The target is a bifunctional inhibitor/plant lipid transfer protein/seed storage helical domain-containing protein from Amborella trichopoda.

Target sequence: MAQIRVSGLAILAMVVLSAYETDAQLLLCAQVNIYLLPCRASILDSNILPTSICCSSLQALATLSLGPPDRRKECCQCCKNYLLSLNILVALNLFNQCNCNPGFPFDPNFDCNSL

Starting antibody Fv, numbered sequentially along each chain: VH: EVQLVQSGAEVKKPGASVKVSCKASGYNSTKYMMHWVRQAPGQGLEWIGYILVSGGYTTYRRKFQGRVTMTADTSTSTVYMELSSLRSEDTAVYYCARENLEHIILDYWGQGTLVTVSS VL: DVQVTQSPSSLSASVGDRVTITCRSSQSLLWADNIYVLSWYLHKPGKAPQLLIYEASNRASGVPDRFSGSGSGTDFTLTISSLQPEDFATYYCQQNNFDPWTFGQGTKVEIK

Here is the predicted structure of the unmutated complex.
């Protein structure tokens, strides 16, 4: 009977590739969260108007998102995860308030895969 | 002028709770975050967490999660920090500090409240 | 957690000396556009901490010109160009680019 072996190098390569892809998304979302940081008060309470640094930071988010390369799907997911982590379950008008367009709405219910 | 005035020193036994107050004046506190920072004797500054005064949203450092509760009374512009299940290691001076949202810094600090936990 | 580590832990100096304190972060503190979210505080026993430097290099309101901050990435420096009697204190760096906010362990500047 022939023994079927899976190469240790092939398994290691698949684990390394999976870890690399996970790290890239984690790094992107870390950067997105840094851009959202000045906006914390306005995200948590819609009655607090965004500061000038919040809006400048969202313009940086829009630049990151629109690219090149196009990162709209990934940045959309980062923002969605951020809102859900704060238990924010409705769309916020913050992008419009800052006159910025990252190419997706600030909405925890938006389907980012549609981008 | 911005002022943060904290409640007076407290002596507690292990296992008790303490509630420290921080009264804000000279600005609209409902639009700001209030942080709490402590310093144990012979130690450096340790960040505990913050509260967004208007909505009551809180973030706590993991080490304090489950023992600390921050609340705000917007009618009196006062923020409270309650620490439960006190141990001798919780002996410290506790500071409230306002976050300046334009630069993400702690620009004004209360005078500090000494909490002593002793048998 | 992002750690910030100060050096030295303590130093002795005389009035008029130049003092340099370093702070090293476990991760880059770059926020955007060459802005680093790193602050320096002065703290004396029995007093509230006082903000000295924000965004690595900007002096807070009312802070004397002898205080300056510099650095980028992970490496930051507080310099006191000519030490004064009121400058004997403990100095802390702090990062607030990442939750949780973290302080360095402090540098005590003592009179020689």
């Amino acid at each position: 009977m022939a023994q079927i072996r899976v190469s240790g190098l092939a398994i290691l390569a698949m684990v390394v590739l999976s870890a690399y892809e996970t790290d890239a998304q984690l790094l992107l979302c870390a950067q997105v969260n840094i851009y959202l940081l000045p906006c914390r008060a306005s995200i948590l309470d819609s009655n607090i108007l965004p500061t000038s640094i919040c809006c400048s930071s969202l313009q940086a988010l829009a630049t990151l998102s629109l690219g090149p390369p196009d990162r709209r799907k990934e940045c959309c997911q980062c923002c969605k995860n951020y809102l859900l982590s704060l238990n924010i379950l409705v769309a916020l008008n913050l992008f419009n308030q800052c006159n910025c367009n990252p190419g997706f709405p600030f909405d925890p219910n938006f389907d980012c895969n549609s981008l | 002028e911005v002022q943060l005035v904290q409640s007076g020193a407290e002596v507690k036994k292990p296992g008790a709770s303490v509630k420290v107050s921080c009264k804000a004046s000279g600005y609209n506190s409902t639009k700001y975050m209030m942080h709490w920072v402590r310093q144990a004797p012979g130690q450096g500054l340790e960040w505990i967490g913050y509260i967004l005064v208007s909505g009551g949203y809180t973030t706590y450092r993991r080490k304090f999660q489950g023992r600390v509760t921050m609340t705000a009374d917007t009618s009196t512009s006062t923020v409270y920090m309650e620490l439960s299940s006190l141990r001798s290691e919780d002996t410290a001076v506790y500071y409230c500090a306002r976050e300046n949202l334009e630069h993400i810094i702690l620009d004004y600090w209360g005078q500090g409240t000494l909490v002593t936990v002793s048998s | 957690d992002v750690q910030v580590t100060q050096s030295p832990s303590s130093l002795s100096a005389s009035v008029g000396d130049r003092v340099t304190i370093t702070c090293r972060s476990s991760q880059s503190l770059l926020w955007a556009d060459n802005i680093y979210v790193l602050s320096w505080y002065l703290h004396k026993p029995g007093k509230a901490p006082q903000l000295l430097i924000y965004e690595a290099s900007n002096r807070a309101s009312g802070v004397p010109d002898r205080f300056s901050g510099s650095g980028s990435g992970t490496d930051f420096t507080l310099t006191i160009s000519s030490l004064q009697p009121e400058d004997f204190a403990t100095y802390y760096c702090q990062q607030n680019n990442f939750d949780p906010w973290t302080f360095g362990q402090g540098t005590k500047v003592e009179i020689k």

All structures and effects on binding described here are computed rather than measured.

The first step, heavy Met33Phe, replaces a CDR-H1 methionine lying against target Arg40 and Ala41. Predicted binding goes up, and this variant becomes the incumbent. Phenylalanine keeps both contacts and also reaches target Leu44, suggesting that a broad, nonpolar ring covers this helical surface more fully.

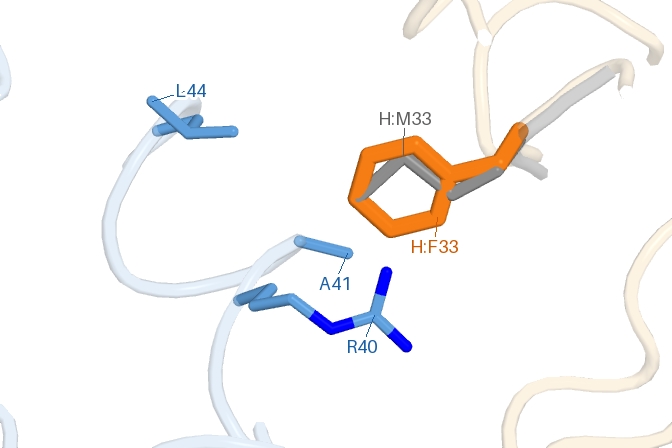
Heavy Met33Phe, with the old side chain in gray, the new one in orange, and target Arg40, Ala41 and Leu44 in blue. The close-ups each come from a single predicted structure, whose polar contacts are dashed; only those that persist from model to model count as bonds in the text.

Heavy Tyr50Ala alters a CDR-H2 residue that only grazes target Arg40. The modelled affinity trails that of the incumbent, so tyrosine stays. Alanine makes no lasting contact with the target. So marginal a contact hardly explains the loss, and the ring may instead support neighbouring binder side chains.

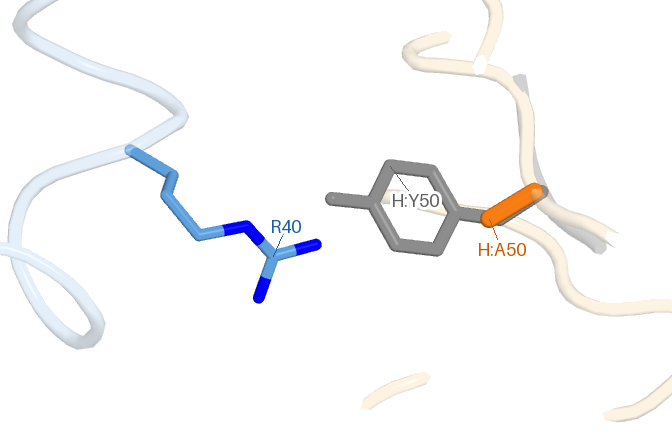
Heavy Tyr50Ala beside target Arg40.

In CDR-H3, heavy Leu101Tyr exchanges a leucine resting on target Ala41. Compared with the incumbent, the variant shows a loss of predicted affinity and is set aside. Tyrosine meets target Thr51 instead, apparently a poor trade for the nonpolar fit against alanine.

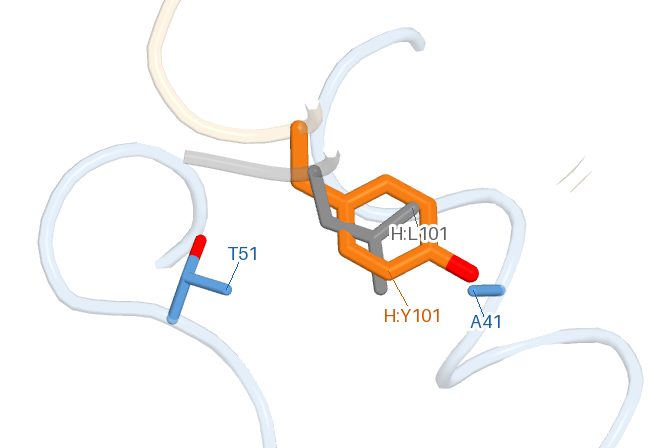
Heavy Leu101Tyr with target Ala41 and Thr51.

Heavy Thr30Val changes a CDR-H1 residue in glancing contact with target Ile48. Computed binding stays about level, and threonine is retained. Valine remains just as peripheral, which probably explains why swapping a hydroxyl for a methyl matters little.

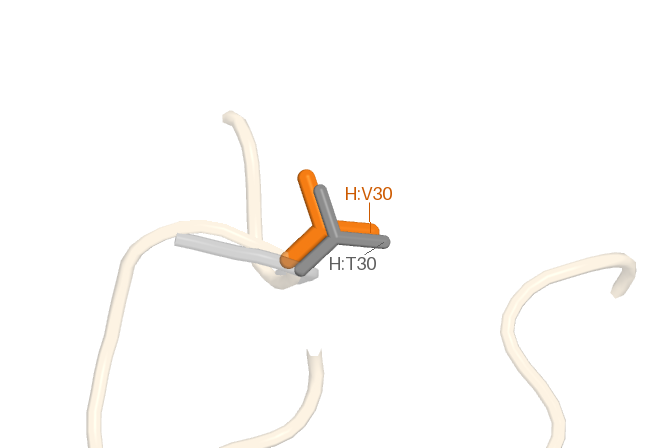
Heavy Thr30Val, with no target residue near enough to be drawn.

Light Asn97Leu replaces a CDR-L3 asparagine set against target Ile34. The expected affinity exceeds that of the incumbent, and the substitution is carried forward. Leucine keeps the same partner, and its hydrocarbon plausibly suits isoleucine better than a polar amide does. Elsewhere, heavy Glu102 gains a hydrogen bond to the backbone of target Ser52, while heavy Ile104 loses contact with target Pro38.

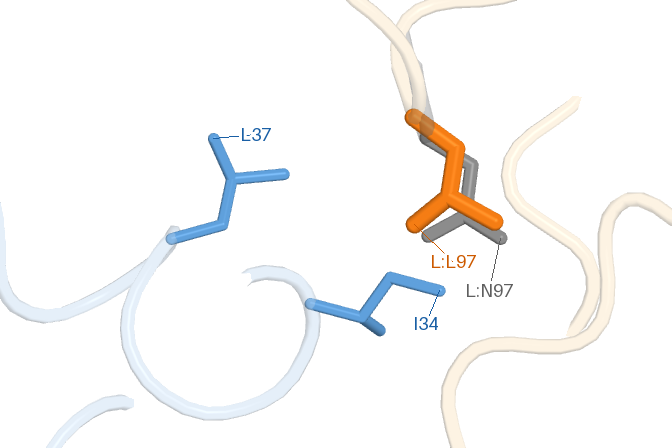
Light Asn97Leu with target Ile34 and Leu37.

Heavy Phe33Ser exchanges the ring that spans target Arg40, Ala41 and Leu44. Relative to the incumbent, this binder shows a large loss of predicted affinity, so phenylalanine remains. Serine has no stable hold on the target. Hydrogen bonds appear between heavy Tyr50 and target Arg40 and between the heavy Gly55 backbone and target Asp45, and heavy Leu101 meets target Ala41, but these seem unable to replace the buried ring.

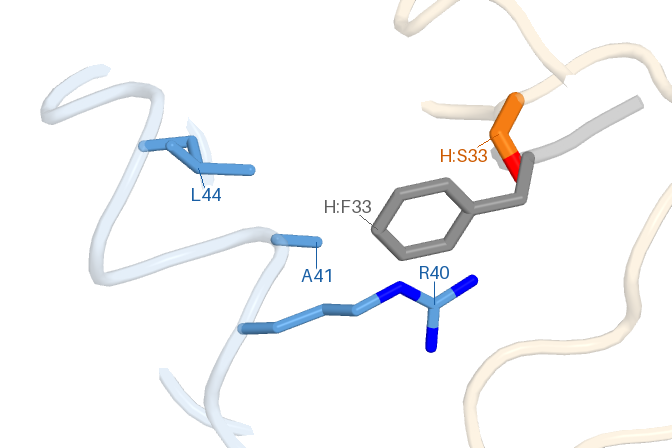
Heavy Phe33Ser with target Arg40, Ala41 and Leu44.

Heavy Glu99Asp shortens the CDR-H3 side chain that forms a salt bridge with target Arg40. Modelled binding goes down sharply, and glutamate is kept. Aspartate still forms the bridge, but heavy Glu102 loses hydrogen bonds to the backbone of target Ser52 and Ile53. Reaching the arginine with a shorter side chain may pull the loop out of position.

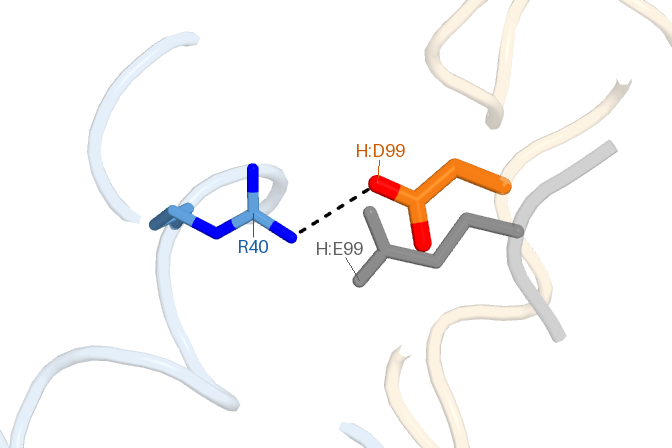
Heavy Glu99Asp beside target Arg40.

The next step, heavy Phe33Tyr, adds a hydroxyl to the ring covering target Arg40, Ala41 and Leu44. The computed affinity falls far below that of the incumbent, which stands. Tyrosine still lies against target Arg40 and Ala41, hydrogen bonding to the former and to the backbone of the latter. However, it leaves target Leu44, and heavy Glu102 loses its hydrogen bonds to target Ser52 and Ile53. Accommodating the hydroxyl probably shifts the interface at a cost the new bonds cannot repay.

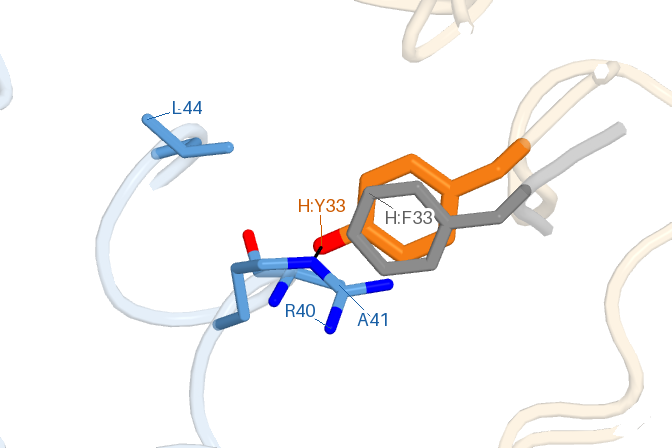
Heavy Phe33Tyr with target Arg40, Ala41 and Leu44.

Light Leu97Phe enlarges the side chain touching target Ile34. Against the incumbent, the variant shows a loss of expected affinity, and leucine stays. The ring reaches both target Ile34 and Leu37, and heavy Ile104 regains target Pro38. Yet heavy Leu52 parts from target Ala41, and heavy Glu102 loses its hydrogen bonds to target Ser52. The added bulk seems to extend local contact at the expense of the heavy chain's fit.

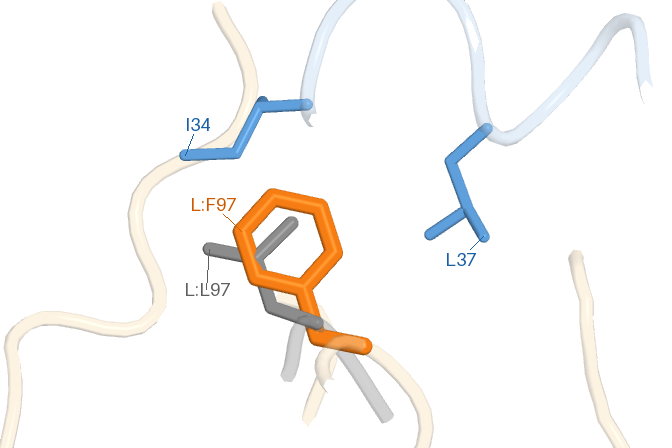
Light Leu97Phe with target Ile34 and Leu37.

Light Asn96Ser alters the adjacent CDR-L3 residue, which just brushes target Leu37. Predicted binding stays essentially where it was, and the incumbent is unchanged. Serine is similarly marginal, so the position likely contributes little. Contacts gained by heavy Glu102 with target Thr51 and by heavy Ile104 with target Pro38 bring no evident benefit.

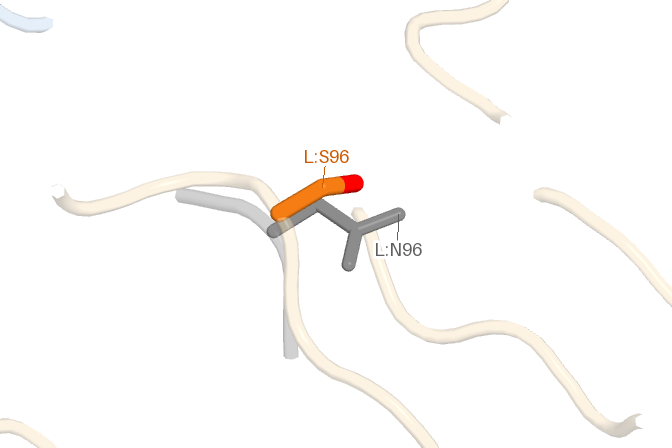
Light Asn96Ser, with no target residue close enough to be shown.

In CDR-L1, light Trp31Leu replaces a tryptophan that contacts target Ile34, Pro38, Ile53 and Ser57 and hydrogen bonds to that serine. The modelled affinity surpasses that of the incumbent, and the substitution is adopted. Leucine gives up the serine but keeps the nonpolar partners. Heavy Lys31 gains a hydrogen bond to the backbone of target Asn47, while heavy Leu101 and Ile104 settle against target Ala41 and Pro38, respectively. Heavy Leu52 loses target Ala41, and heavy Glu102 loses a hydrogen bond to target Ser52. On balance, the smaller side chain may let the antibody seat more comfortably.

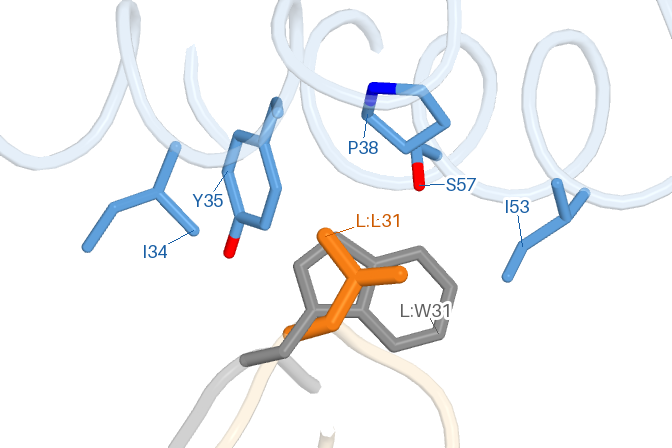
Light Trp31Leu with target Ile34, Tyr35, Pro38, Ile53 and Ser57.

Light Ala32Leu extends the neighbouring residue, which sits against target Tyr35. Compared with the incumbent, this binder shows little change in computed affinity, so alanine remains. Leucine lies against target Ser56 and Ser57 instead, perhaps exchanging one modest contact for another.

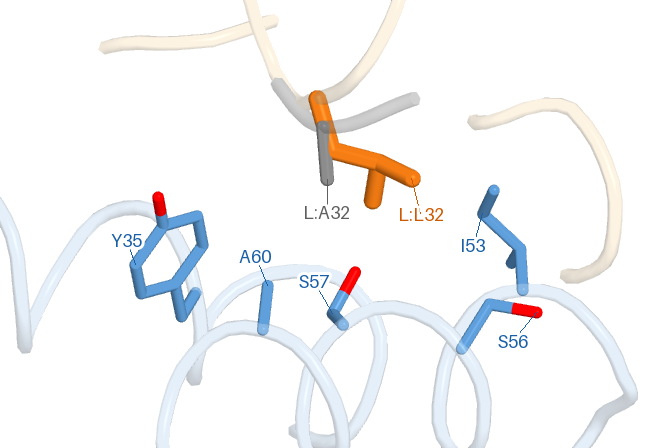
Light Ala32Leu with target Tyr35, Ile53, Ser56, Ser57 and Ala60.

Heavy Tyr57Trp changes the CDR-H2 ring resting on target Leu44 and Leu86. Expected binding holds roughly steady, and tyrosine is kept. Tryptophan touches the same leucines, suggesting that either ring covers this patch adequately.

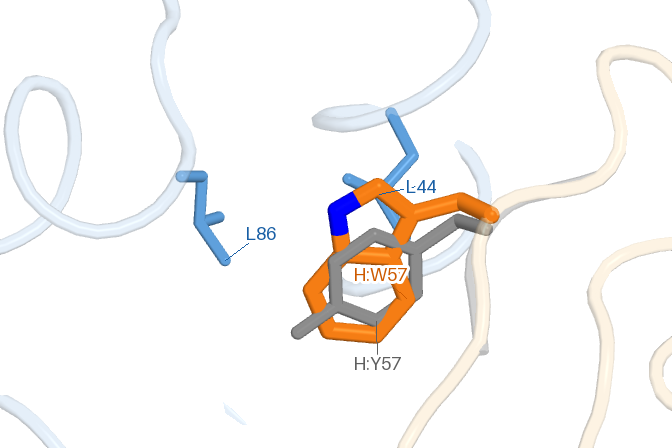
Heavy Tyr57Trp with target Leu44 and Leu86.

Heavy Gly55Thr adds a side chain at a CDR-H2 position with no consistent target contact. The predicted affinity about equals that of the incumbent, so glycine stays. Threonine touches target Asp45, and heavy Leu52 regains target Ala41. Any benefit may be offset by the cost of shielding a charged group from water.

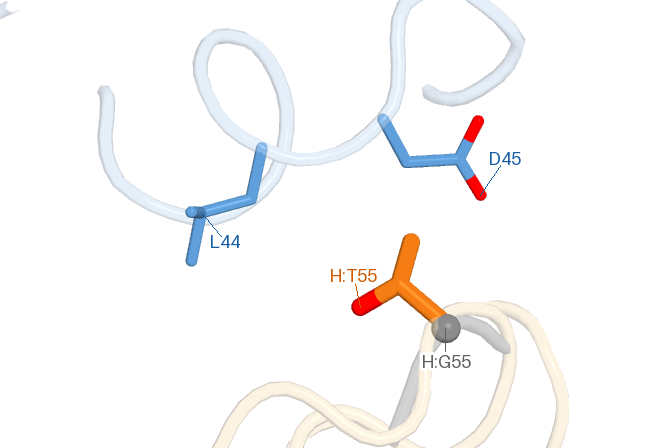
Heavy Gly55Thr with target Leu44 and Asp45.

The best design of the series combines heavy Met33Phe, light Asn97Leu and light Trp31Leu. Its interface is modelled with confidence, and it is predicted to bind far better than the starting antibody.

Final sequence: VH: EVQLVQSGAEVKKPGASVKVSCKASGYNSTKYFMHWVRQAPGQGLEWIGYILVSGGYTTYRRKFQGRVTMTADTSTSTVYMELSSLRSEDTAVYYCARENLEHIILDYWGQGTLVTVSS VL: DVQVTQSPSSLSASVGDRVTITCRSSQSLLLADNIYVLSWYLHKPGKAPQLLIYEASNRASGVPDRFSGSGSGTDFTLTISSLQPEDFATYYCQQNLFDPWTFGQGTKVEIK

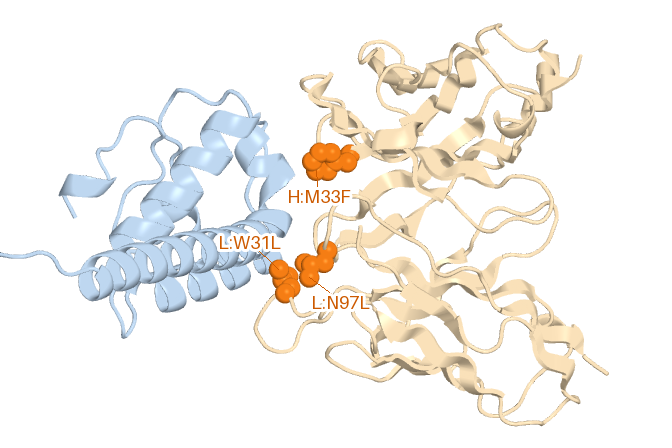
The whole final complex, with the target in pale blue, the binder in pale orange, and side chains that differ from the start as orange spheres.

The predictions favor a binder that covers this target's helices with well-sized nonpolar side chains around a salt bridge. Target Arg40, Ala41 and Leu44 are best served by phenylalanine at heavy 33, with glutamate at heavy 99 reaching the arginine. Tyrosine at heavy 50 and leucine at heavy 101 are worth keeping, and either tyrosine or tryptophan at heavy 57 covers target Leu44 and Leu86. The patch formed by target Ile34, Pro38 and Ile53 favors leucine at light 31, with leucine at light 97 joining light Phe98 on target Ile34. Heavy Lys31, Ser54 and Glu102 supply hydrogen bonds, though these positions are not varied.

The predictions weigh most heavily against serine or tyrosine at heavy 33 and aspartate at heavy 99. They also disfavor alanine at heavy 50, tyrosine at heavy 101 and phenylalanine at light 97, while the substitutions tried at heavy 30 and 55 and light 32 and 96 offer little. Overall, they favor side chains that suit the fit of the whole interface over those that merely add a local contact.